# An antibody Fv at the loop and helices of ZapA

## The starting interface

The starting design is an antibody Fv modelled against the cell division protein ZapA from Bacteroidota. Residues are numbered sequentially along each chain.

Target: MDATQKIKINVVVAERSYRITVNSSDEEKVRKAVDLVNQNVKRNKENNVYRDFQDLLSMSCLQFATENVKYEADHTYRDQCLEQKLEELSALLDENLDS

Starting design: VH: QVQLKESGPGLVQPSQTLSLTCTVSGFSHTIYMDNWVRQATGRGLEWMGGVYQVGMAFYNSALKSRLTITRDTSKSQVFLKMHSLQSEDTATYYCARTTFNFDQFILKMGAWGQGTTVTVSS VL: DIQMTQSPASLSASLGETVTIECRASEDIRKVLAWYQQKPGKSPQLLIYNANKLETGVPSRFSGSGSGTQYSLKINSLQSEDVASYFCQHHVFSLSTFGGGTKLELK

Co-folded model of the target and the binder:
């Protein structure tokens, strides 16, 4: 009933506070995403290959974007494998049901 | 194994625009940046700038006003365009790939092309 | 911008000697420093990364050290194939800068 209810929450992303509006059903997911970003930025601070804070954020963005592209490729492969197996099963069933 | 090869004109007149192409073969499994580095005869290496696989580019501040680095991922090519050439721009121009291993905190510019020599005639 | 100052500009040494090349950064670079070898007419080759890590295939007579703003490349037991120019480099996500180079020659 209230899955589309909008709420305002305060989050801290990379040491900066934001007030954002989210669906109430998404609050936990959004807070988890914020935590993941903050963990990644903290880890990148330990990686000395940055010049300034903008580099840290760009590193984090590029890392998440690269993982997302990889995840999408893996998801597509799994879907194609499932489709192939369903086609094989369908062919097997047709062989055994045809007279 | 990544291989890089530079190509472009060997002789260019002052005030013209330099256009160079770096053709890349092979595959990098990590985040990478393709860079242009030049070296005047008897001088040191100068990083000019680089471009990430997603097209985000960074430049040496001394060259930024006249330099553009871009890529065409469909052809595995990286481009350099530099305006307002002067005799001081006479150099060997290299392309080189930097790879990032964020898990091990490793950044390496380990793959280099053979270089292409550009002379800016007076 | 970060400046990398390399010394000496040239160096003469005998086979078998140990030589040291210095690199100073204008600010703390937190060991984000690489060393390159460039033989005449060739492109640079990576020797050392992260200040003291040997690249694959590089002879163990090469070593790197340093922290903060001061870094060194050491070549133990100099060989004839070590005649080259050597460059230090600081390279981060958005910037790269090289030292001025050191030309190493045999006496």
């Amino acid at each position: 009933m209230d899955a589309t209810q909008k709420i305002k929450i305060n989050v801290v992303v990379a040491e900066r506070s934001y007030r954002i509006t989210v669906n109430s059903s998404d609050e936990e997911k959004v807070r988890k995403a914020v935590d993941l970003v903050n963990q990644n930025v903290k880890r990148n601070k330990e990686n000395n290959v940055y010049r300034d804070f903008q580099d840290l954020l760009s590193m984090s963005c590029l890392q998440f974007a690269t993982e997302n592209v990889k995840y999408e490729a893996d998801h597509t492969y799994r879907d194609q494998c499932l489709e192939q197996k369903l086609e094989e099963l369908s062919a097997l069933l047709d062989e055994n049901l045809d007279s | 194994q990544v291989q890089l090869k530079e190509s472009g004109p060997g002789l260019v007149q002052p005030s013209q625009t330099l256009s160079l192409t770096c053709t890349v073969s092979g595959f990098s499994h990590t985040i990478y940046m393709d860079n242009w580095v030049r070296q005047a005869t008897g001088r040191g290496l100068e990083w000019m700038g680089g471009v990430y696989q997603v097209g985000m580019a960074f430049y040496n501040s001394a060259l930024k006003s006249r330099l553009t680095i871009t890529r065409d991922t469909s052809k595995s090519q990286v481009f350099l365009k530099m305006h307002s050439l002067q005799s001081e721009d006479t150099a060997t121009y290299y392309c080189a790939r930097t790879t990032f291993n964020f898990d091990q905190f490793i950044l390496k510019m380990g793959a280099w092309g053979q270089g292409t020599t550009v002379t800016v005639s007076s | 911008d970060i400046q990398m100052t390399q010394s000496p500009a040239s160096l003469s040494a005998s086979l078998g000697e140990t030589v040291t090349i210095e690199c100073r950064a204008s600010e703390d670079i937190r060991k984000v420093l690489a060393w390159y070898q460039q033989k005449p007419g060739k492109s640079p080759q990576l020797l050392i990364y992260n200040a003291n890590k040997l690249e694959t295939g590089v002879p163990s007579r090469f070593s790197g050290s340093g922290s903060g703003t001061q870094y060194s490349l050491k070549i133990n037991s100099l060989q004839s194939e070590d005649v080259a120019s050597y460059f230090c480099q600081h390279h981060v996500f958005s910037l790269s800068t090289f030292g001025g180079g050191t030309k190493l020659e045999l006496k």

Structures and binding effects alike are computational predictions, with no experimental measurement behind them.

The Fv spans a ZapA loop, Asn48 to Arg51, and the helical surface on either side. Light Arg30, Val32, Val92 and Leu95 and heavy Leu107 surround the loop, while heavy Phe105 lies just before it, on Glu46 and Asn47. Beyond the loop, light Phe93 and Ser94 meet ZapA Asp55, heavy Phe102 covers Met59 and Gln63, and heavy Ile31, Tyr52 and Val54 converge on Leu62.

## The loop and its flanks

Predicted affinity diminishes from the starting design with heavy I31F/F105W and light F93Y. Heavy Ile31 originally rests on ZapA Leu62 and Gln63, and light Phe93 on Asp55, Ser58, Met59 and Leu62, with a backbone hydrogen bond to Val49. All three replacements add bulk, but the variant has no reliable pose in which to check for crowding.

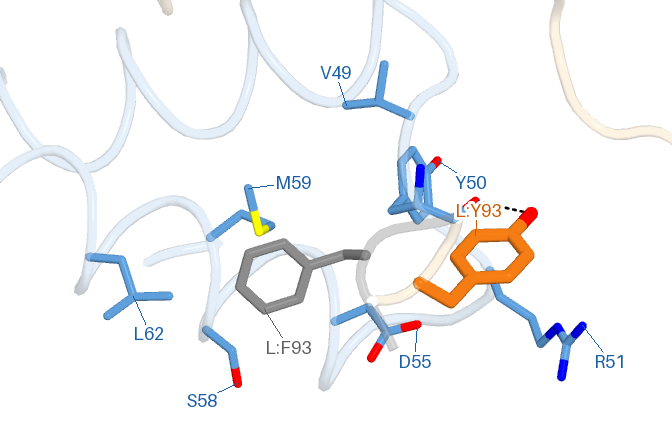
Light F93Y near ZapA Val49, Asp55, Ser58, Met59 and Leu62, with the old side chain gray, the new one orange and the target blue. These views use one predicted model apiece and draw its polar contacts as dashes; the text follows the consensus of the predictions, so the two can differ.

Heavy I31Y/F105N produces looser predicted binding than the starting design. A ring replaces the branched side chain beside ZapA Leu62, and a small amide replaces the ring on Glu46 and Asn47. The new contacts are uncertain, and neither mutation can be singled out.

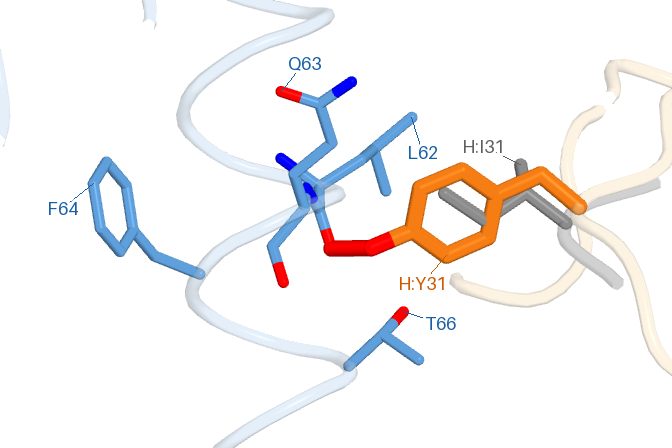
Heavy I31Y beside ZapA Leu62, Gln63, Phe64 and Thr66.

The variant with heavy F105Y and light R30S/S94R is predicted to bind more weakly than the starting design. Light Arg30 hydrogen-bonds to the backbone of ZapA Asn48 and Tyr50, which serine may be too short to reach. Arginine at light 94 could in principle replace serine's hydrogen bond to Asp55 with a salt bridge, but no dependable pose supports this.

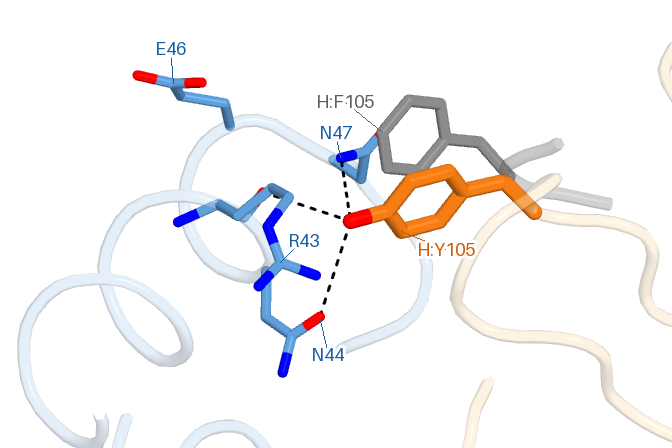
Heavy F105Y beside ZapA Arg43, Asn44, Glu46 and Asn47.

With heavy I31Y and light V92I, predicted affinity falls below that of the starting design. Light Val92 nestles against ZapA Val49, Tyr50 and Arg51, and isoleucine extends it by one carbon. The model cannot place this variant with confidence, so contacts do not explain the loss.

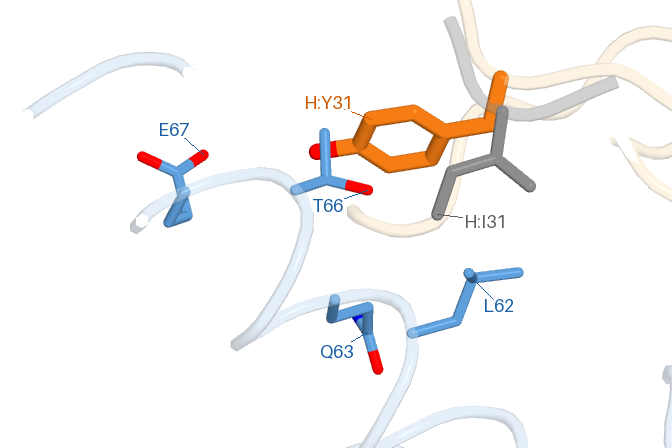
Heavy I31Y laid onto the earlier design's pose, with ZapA Leu62, Gln63, Thr66 and Glu67.

Heavy L107M with light R30L/S94K gives looser modelled binding than the starting design. Methionine stays nonpolar where heavy Leu107 touches ZapA Val49, but leucine lacks the side-chain donors of light Arg30. The pose is unresolved, and a long cation opposite Asp55 again brings no evident benefit.

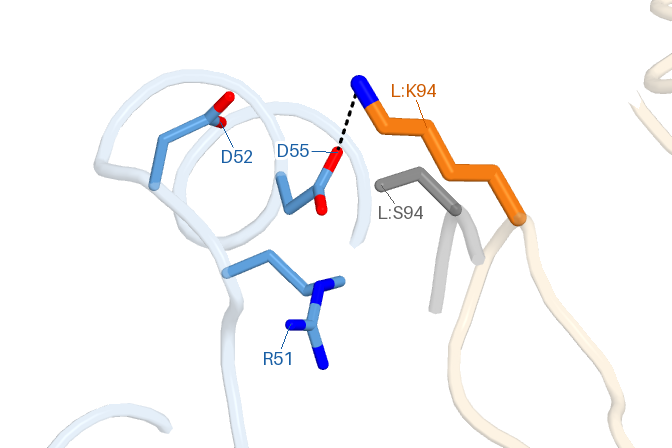
Light S94K near ZapA Arg51, Asp52 and Asp55.

The variant with heavy F105N and light V32A/F93I is expected to bind more strongly than the starting design. Each smaller side chain keeps part of its footprint on ZapA: heavy Asn105 retains Asn47, light Ala32 retains Val49, and light Ile93 retains Asp55, Ser58 and Met59, though not Leu62 or the backbone bond to Val49.

Heavy Phe102 gains packing and a backbone hydrogen bond with Asn48, and light Arg30 shifts its packing from Asn48 to Val49. Heavy Val54 leaves Leu62, and heavy Leu107 leaves Val49. Reduced bulk may let CDR-H3 settle against the loop, although no mutation is tested alone. All three are carried forward in the best design so far.

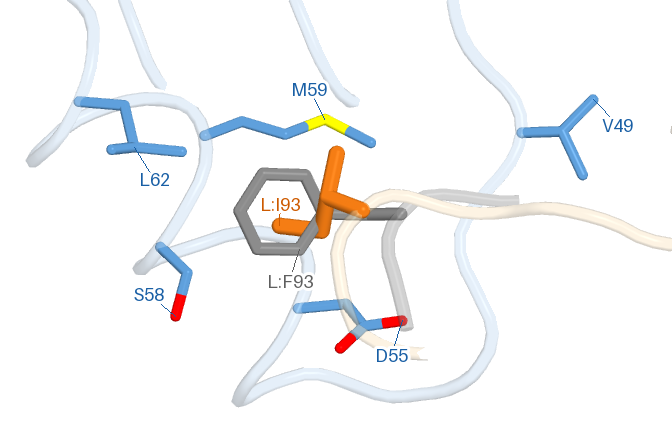
Light F93I among ZapA Val49, Asp55, Ser58, Met59 and Leu62.

Predicted affinity drops sharply from the best design so far with heavy N105L and light I93D. Leucine removes the amide beside ZapA Asn47, while aspartate puts a negative charge where isoleucine meets Asp55 and Met59. Repulsion and lost nonpolar packing are plausible causes, but remain inferences without a trustworthy pose.

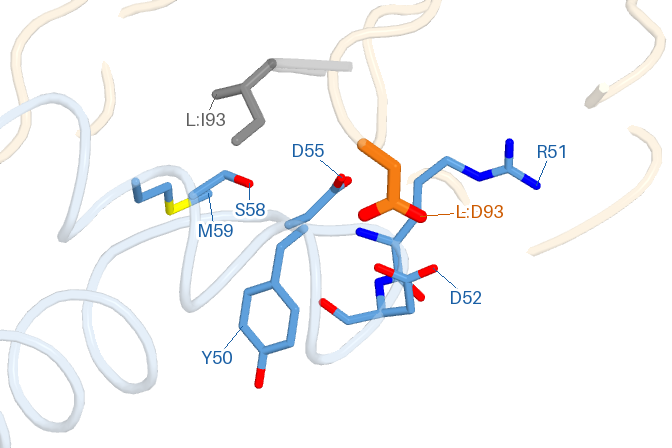
Light I93D laid onto the earlier design's pose, near ZapA Arg51, Asp52, Asp55, Ser58 and Met59.

## Between Asn48 and Gln63

Heavy Q53R/F102L produces looser predicted binding than the best design so far. Heavy Gln53 only grazes ZapA Thr66, whereas heavy Phe102 links Asn48 to Met59 and Gln63. Leucine may cover that span less well than a ring, though the added charge could also matter and the geometry is uncertain.

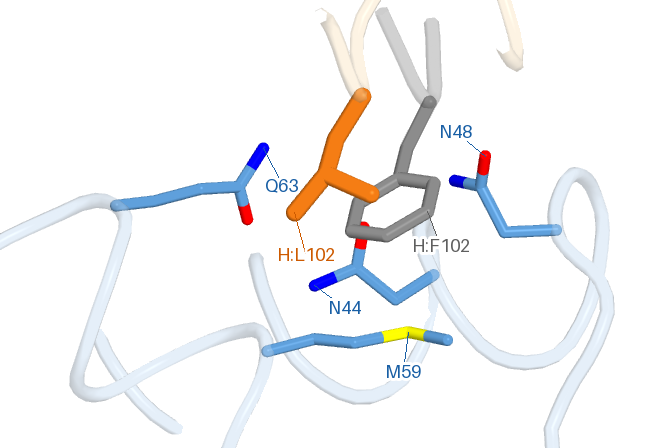
Heavy F102L among ZapA Asn44, Asn48, Met59 and Gln63.

Heavy F102L with light R30L is expected to bind far more weakly than the best design so far. The same ring is removed, together with the charge of light Arg30, which lies against ZapA Val49. No clear pose emerges, and making both residues aliphatic may disturb the loop contacts from two sides.

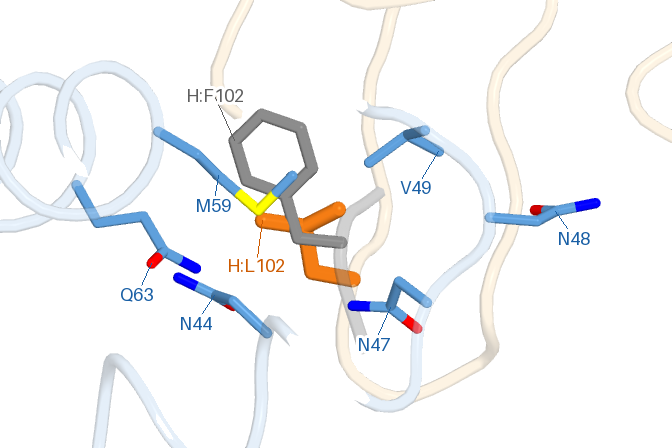
Heavy F102L near ZapA Asn47, Asn48, Val49, Met59 and Gln63.

For heavy F102L with light R30Y, predicted affinity is greatly diminished relative to the best design so far. Offering ZapA Val49 an aromatic neighbour does not offset the pair's cost, and the contacts cannot be assigned. Both light 30 replacements give larger losses than F102L paired with Q53R, hinting that the arginine contributes.

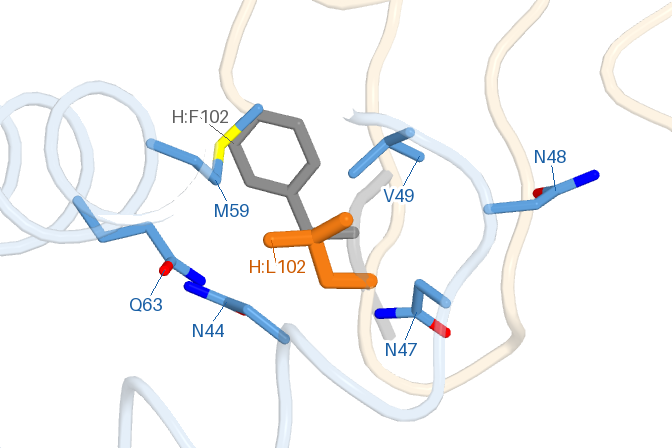
Heavy F102L with ZapA Asn44, Asn48, Val49, Met59 and Gln63.

Heavy Y52N/F102L yields looser computed binding than the best design so far. It removes the ring of heavy Tyr52 from ZapA Leu62 as well as the ring over Met59, leaving the pose in doubt. Every F102L variant has lost ground, which implicates that mutation without isolating it.

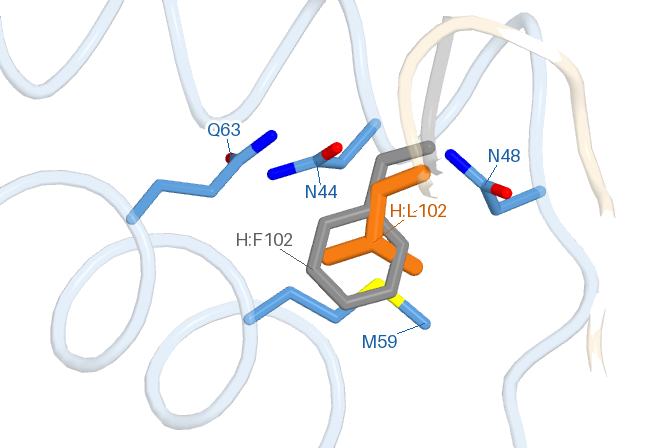
Heavy F102L beside ZapA Asn44, Asn48, Met59 and Gln63.

## The helix around Leu62

Heavy V54Y with light I29L is expected to bind much more weakly than the best design so far. Heavy Val54 now sits against ZapA Ala65, and light Ile29 merely brushes Val49. Tyrosine may be too large so close to the helix, or leucine may reshape CDR-L1; no convincing pose distinguishes the two.

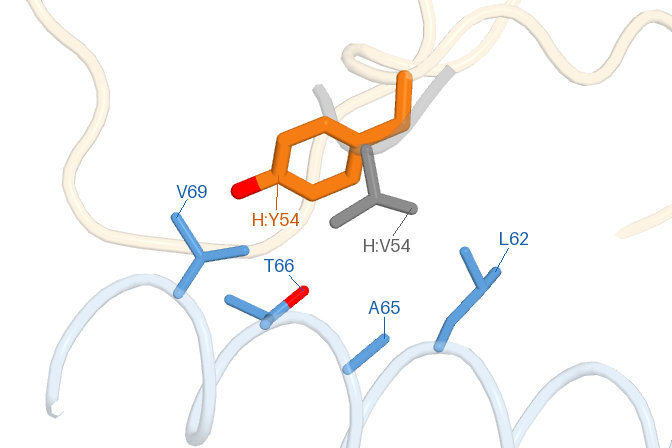
Heavy V54Y facing ZapA Leu62, Ala65, Thr66 and Val69.

With heavy I31Y/Y52T, predicted affinity improves greatly over the best design so far. Heavy Tyr31 covers ZapA Leu62, Gln63 and Thr66, as isoleucine does before the mutation, and heavy Thr52 keeps its predecessor's contact with Leu62. The gains appear next door: heavy Gln53 packs against Leu62 and hydrogen-bonds to Thr66, and heavy Val54 returns to Leu62.

Shrinking heavy 52 may make room for the ring at 31 and let CDR-H2 approach the helix. That would fit the earlier I31Y losses, both with Tyr52 present, although the variants differ elsewhere too. Both mutations are kept.

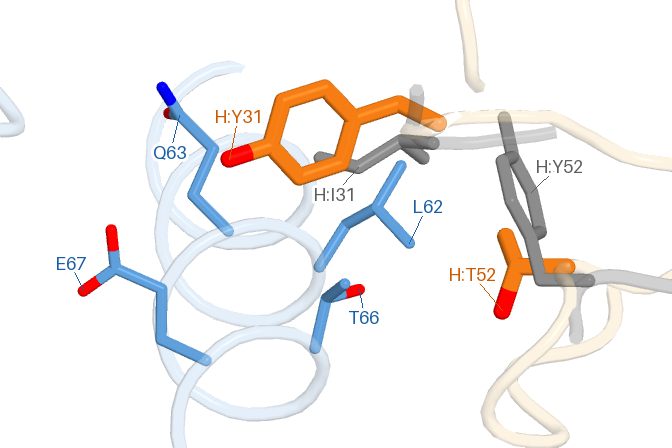
Heavy I31Y/Y52T against ZapA Leu62, Gln63, Thr66 and Glu67.

## The two sides of the loop

Light R30K/V92I produces tighter predicted binding than the best design so far. Light Ile92 adds ZapA Tyr50 to valine's contacts with Val49 and Arg51. Light Lys30 keeps the charge and the Val49 contact, but gives up the packing and backbone hydrogen bond that arginine makes with Tyr50 in the preceding design. Heavy Gln53 trades its hydrogen bond to Thr66 for packing.

Better nonpolar coverage of the loop may outweigh the lost bonds, though V92I's earlier result suggests that context matters. The pair is carried forward.

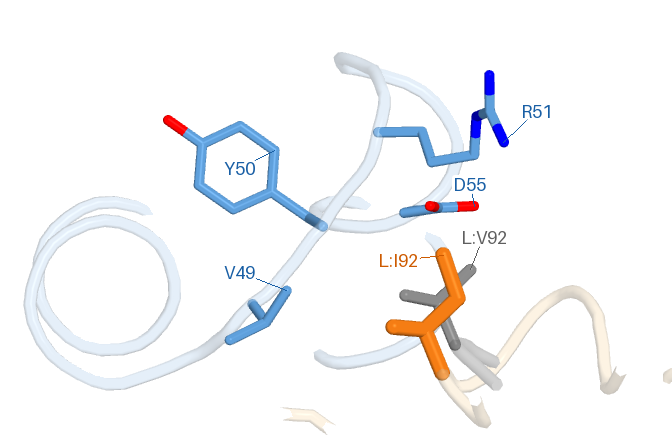
Light V92I beside ZapA Val49, Tyr50, Arg51 and Asp55.

Heavy F102Q with light K30W is predicted to bind far more weakly than the best design so far. Heavy Phe102 by now touches ZapA Leu62 as well as Asn48, Met59 and Gln63. Glutamine probably suits this partly nonpolar patch poorly, and tryptophan puts uncharged bulk beside Val49, but the binding mode is undetermined.

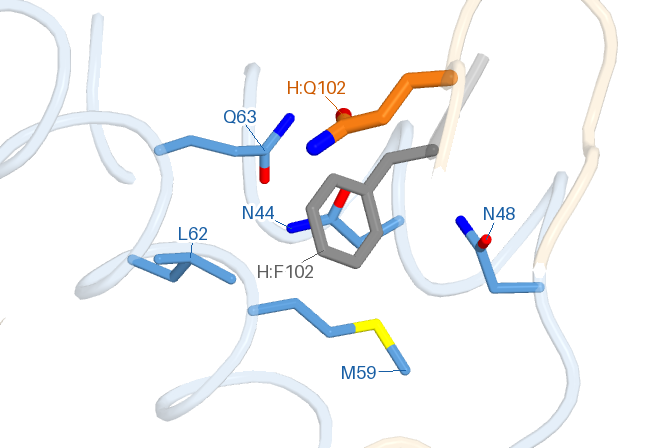
Heavy F102Q laid onto the earlier design's pose, with ZapA Asn48, Met59, Leu62 and Gln63.

For heavy F102P/D103T, predicted affinity falls steeply from the best design so far. Heavy Asp103 has only marginal contact with ZapA Asn47. Proline removes the neighbouring ring and constrains a backbone that hydrogen-bonds to Asn48, a possible explanation that the uncertain pose cannot confirm.

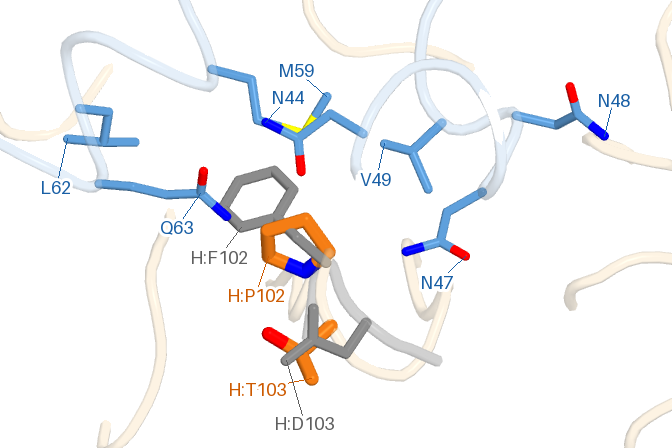
Heavy F102P/D103T near ZapA Asn47, Asn48, Met59, Leu62 and Gln63.

## The assembled interface

The best design overall carries heavy I31Y/Y52T/F105N and light R30K/V32A/V92I/F93I. Its predicted binding is far stronger than that of the starting design, and its interface is modelled with moderate confidence.

Final design: VH: QVQLKESGPGLVQPSQTLSLTCTVSGFSHTYYMDNWVRQATGRGLEWMGGVTQVGMAFYNSALKSRLTITRDTSKSQVFLKMHSLQSEDTATYYCARTTFNFDQNILKMGAWGQGTTVTVSS VL: DIQMTQSPASLSASLGETVTIECRASEDIKKALAWYQQKPGKSPQLLIYNANKLETGVPSRFSGSGSGTQYSLKINSLQSEDVASYFCQHHIISLSTFGGGTKLELK

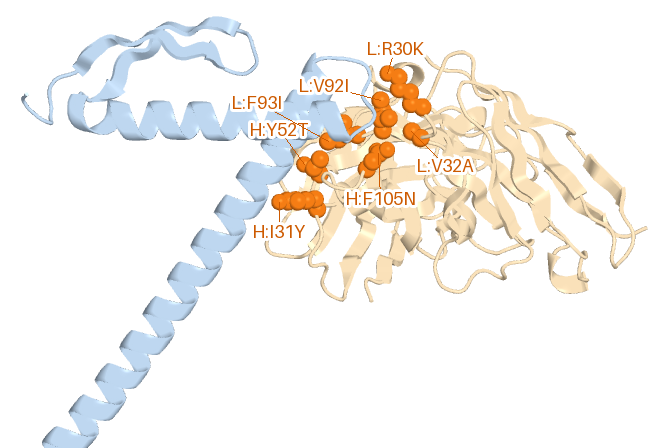
The whole final complex, with ZapA pale blue, the Fv pale orange and the side chains that differ from the start as orange spheres.

The predictions favor a binder that grips both the ZapA loop and the helix around Leu62, with heavy Phe102 bridging them. On the helix, they favor tyrosine at heavy 31, which in the final model also hydrogen-bonds to Glu67, paired with a small threonine at heavy 52. Heavy Gln53, Val54, Met56 and Phe100 complete the packing around Leu62.

Around the loop, they favor compact side chains at heavy 105 and light 32, isoleucines at light 92 and 93, and a positive residue at light 30. Light Ser94 supplies a hydrogen bond to ZapA Asp55, and light Glu27 a salt bridge to Arg51.

The predictions disfavor variants that remove the ring at heavy 102 or the charge at light 30, enlarge heavy 54, or place an acid at light 93 or a long cation at light 94. Because every mutation is tested with others, these preferences apply most securely to the combinations modelled.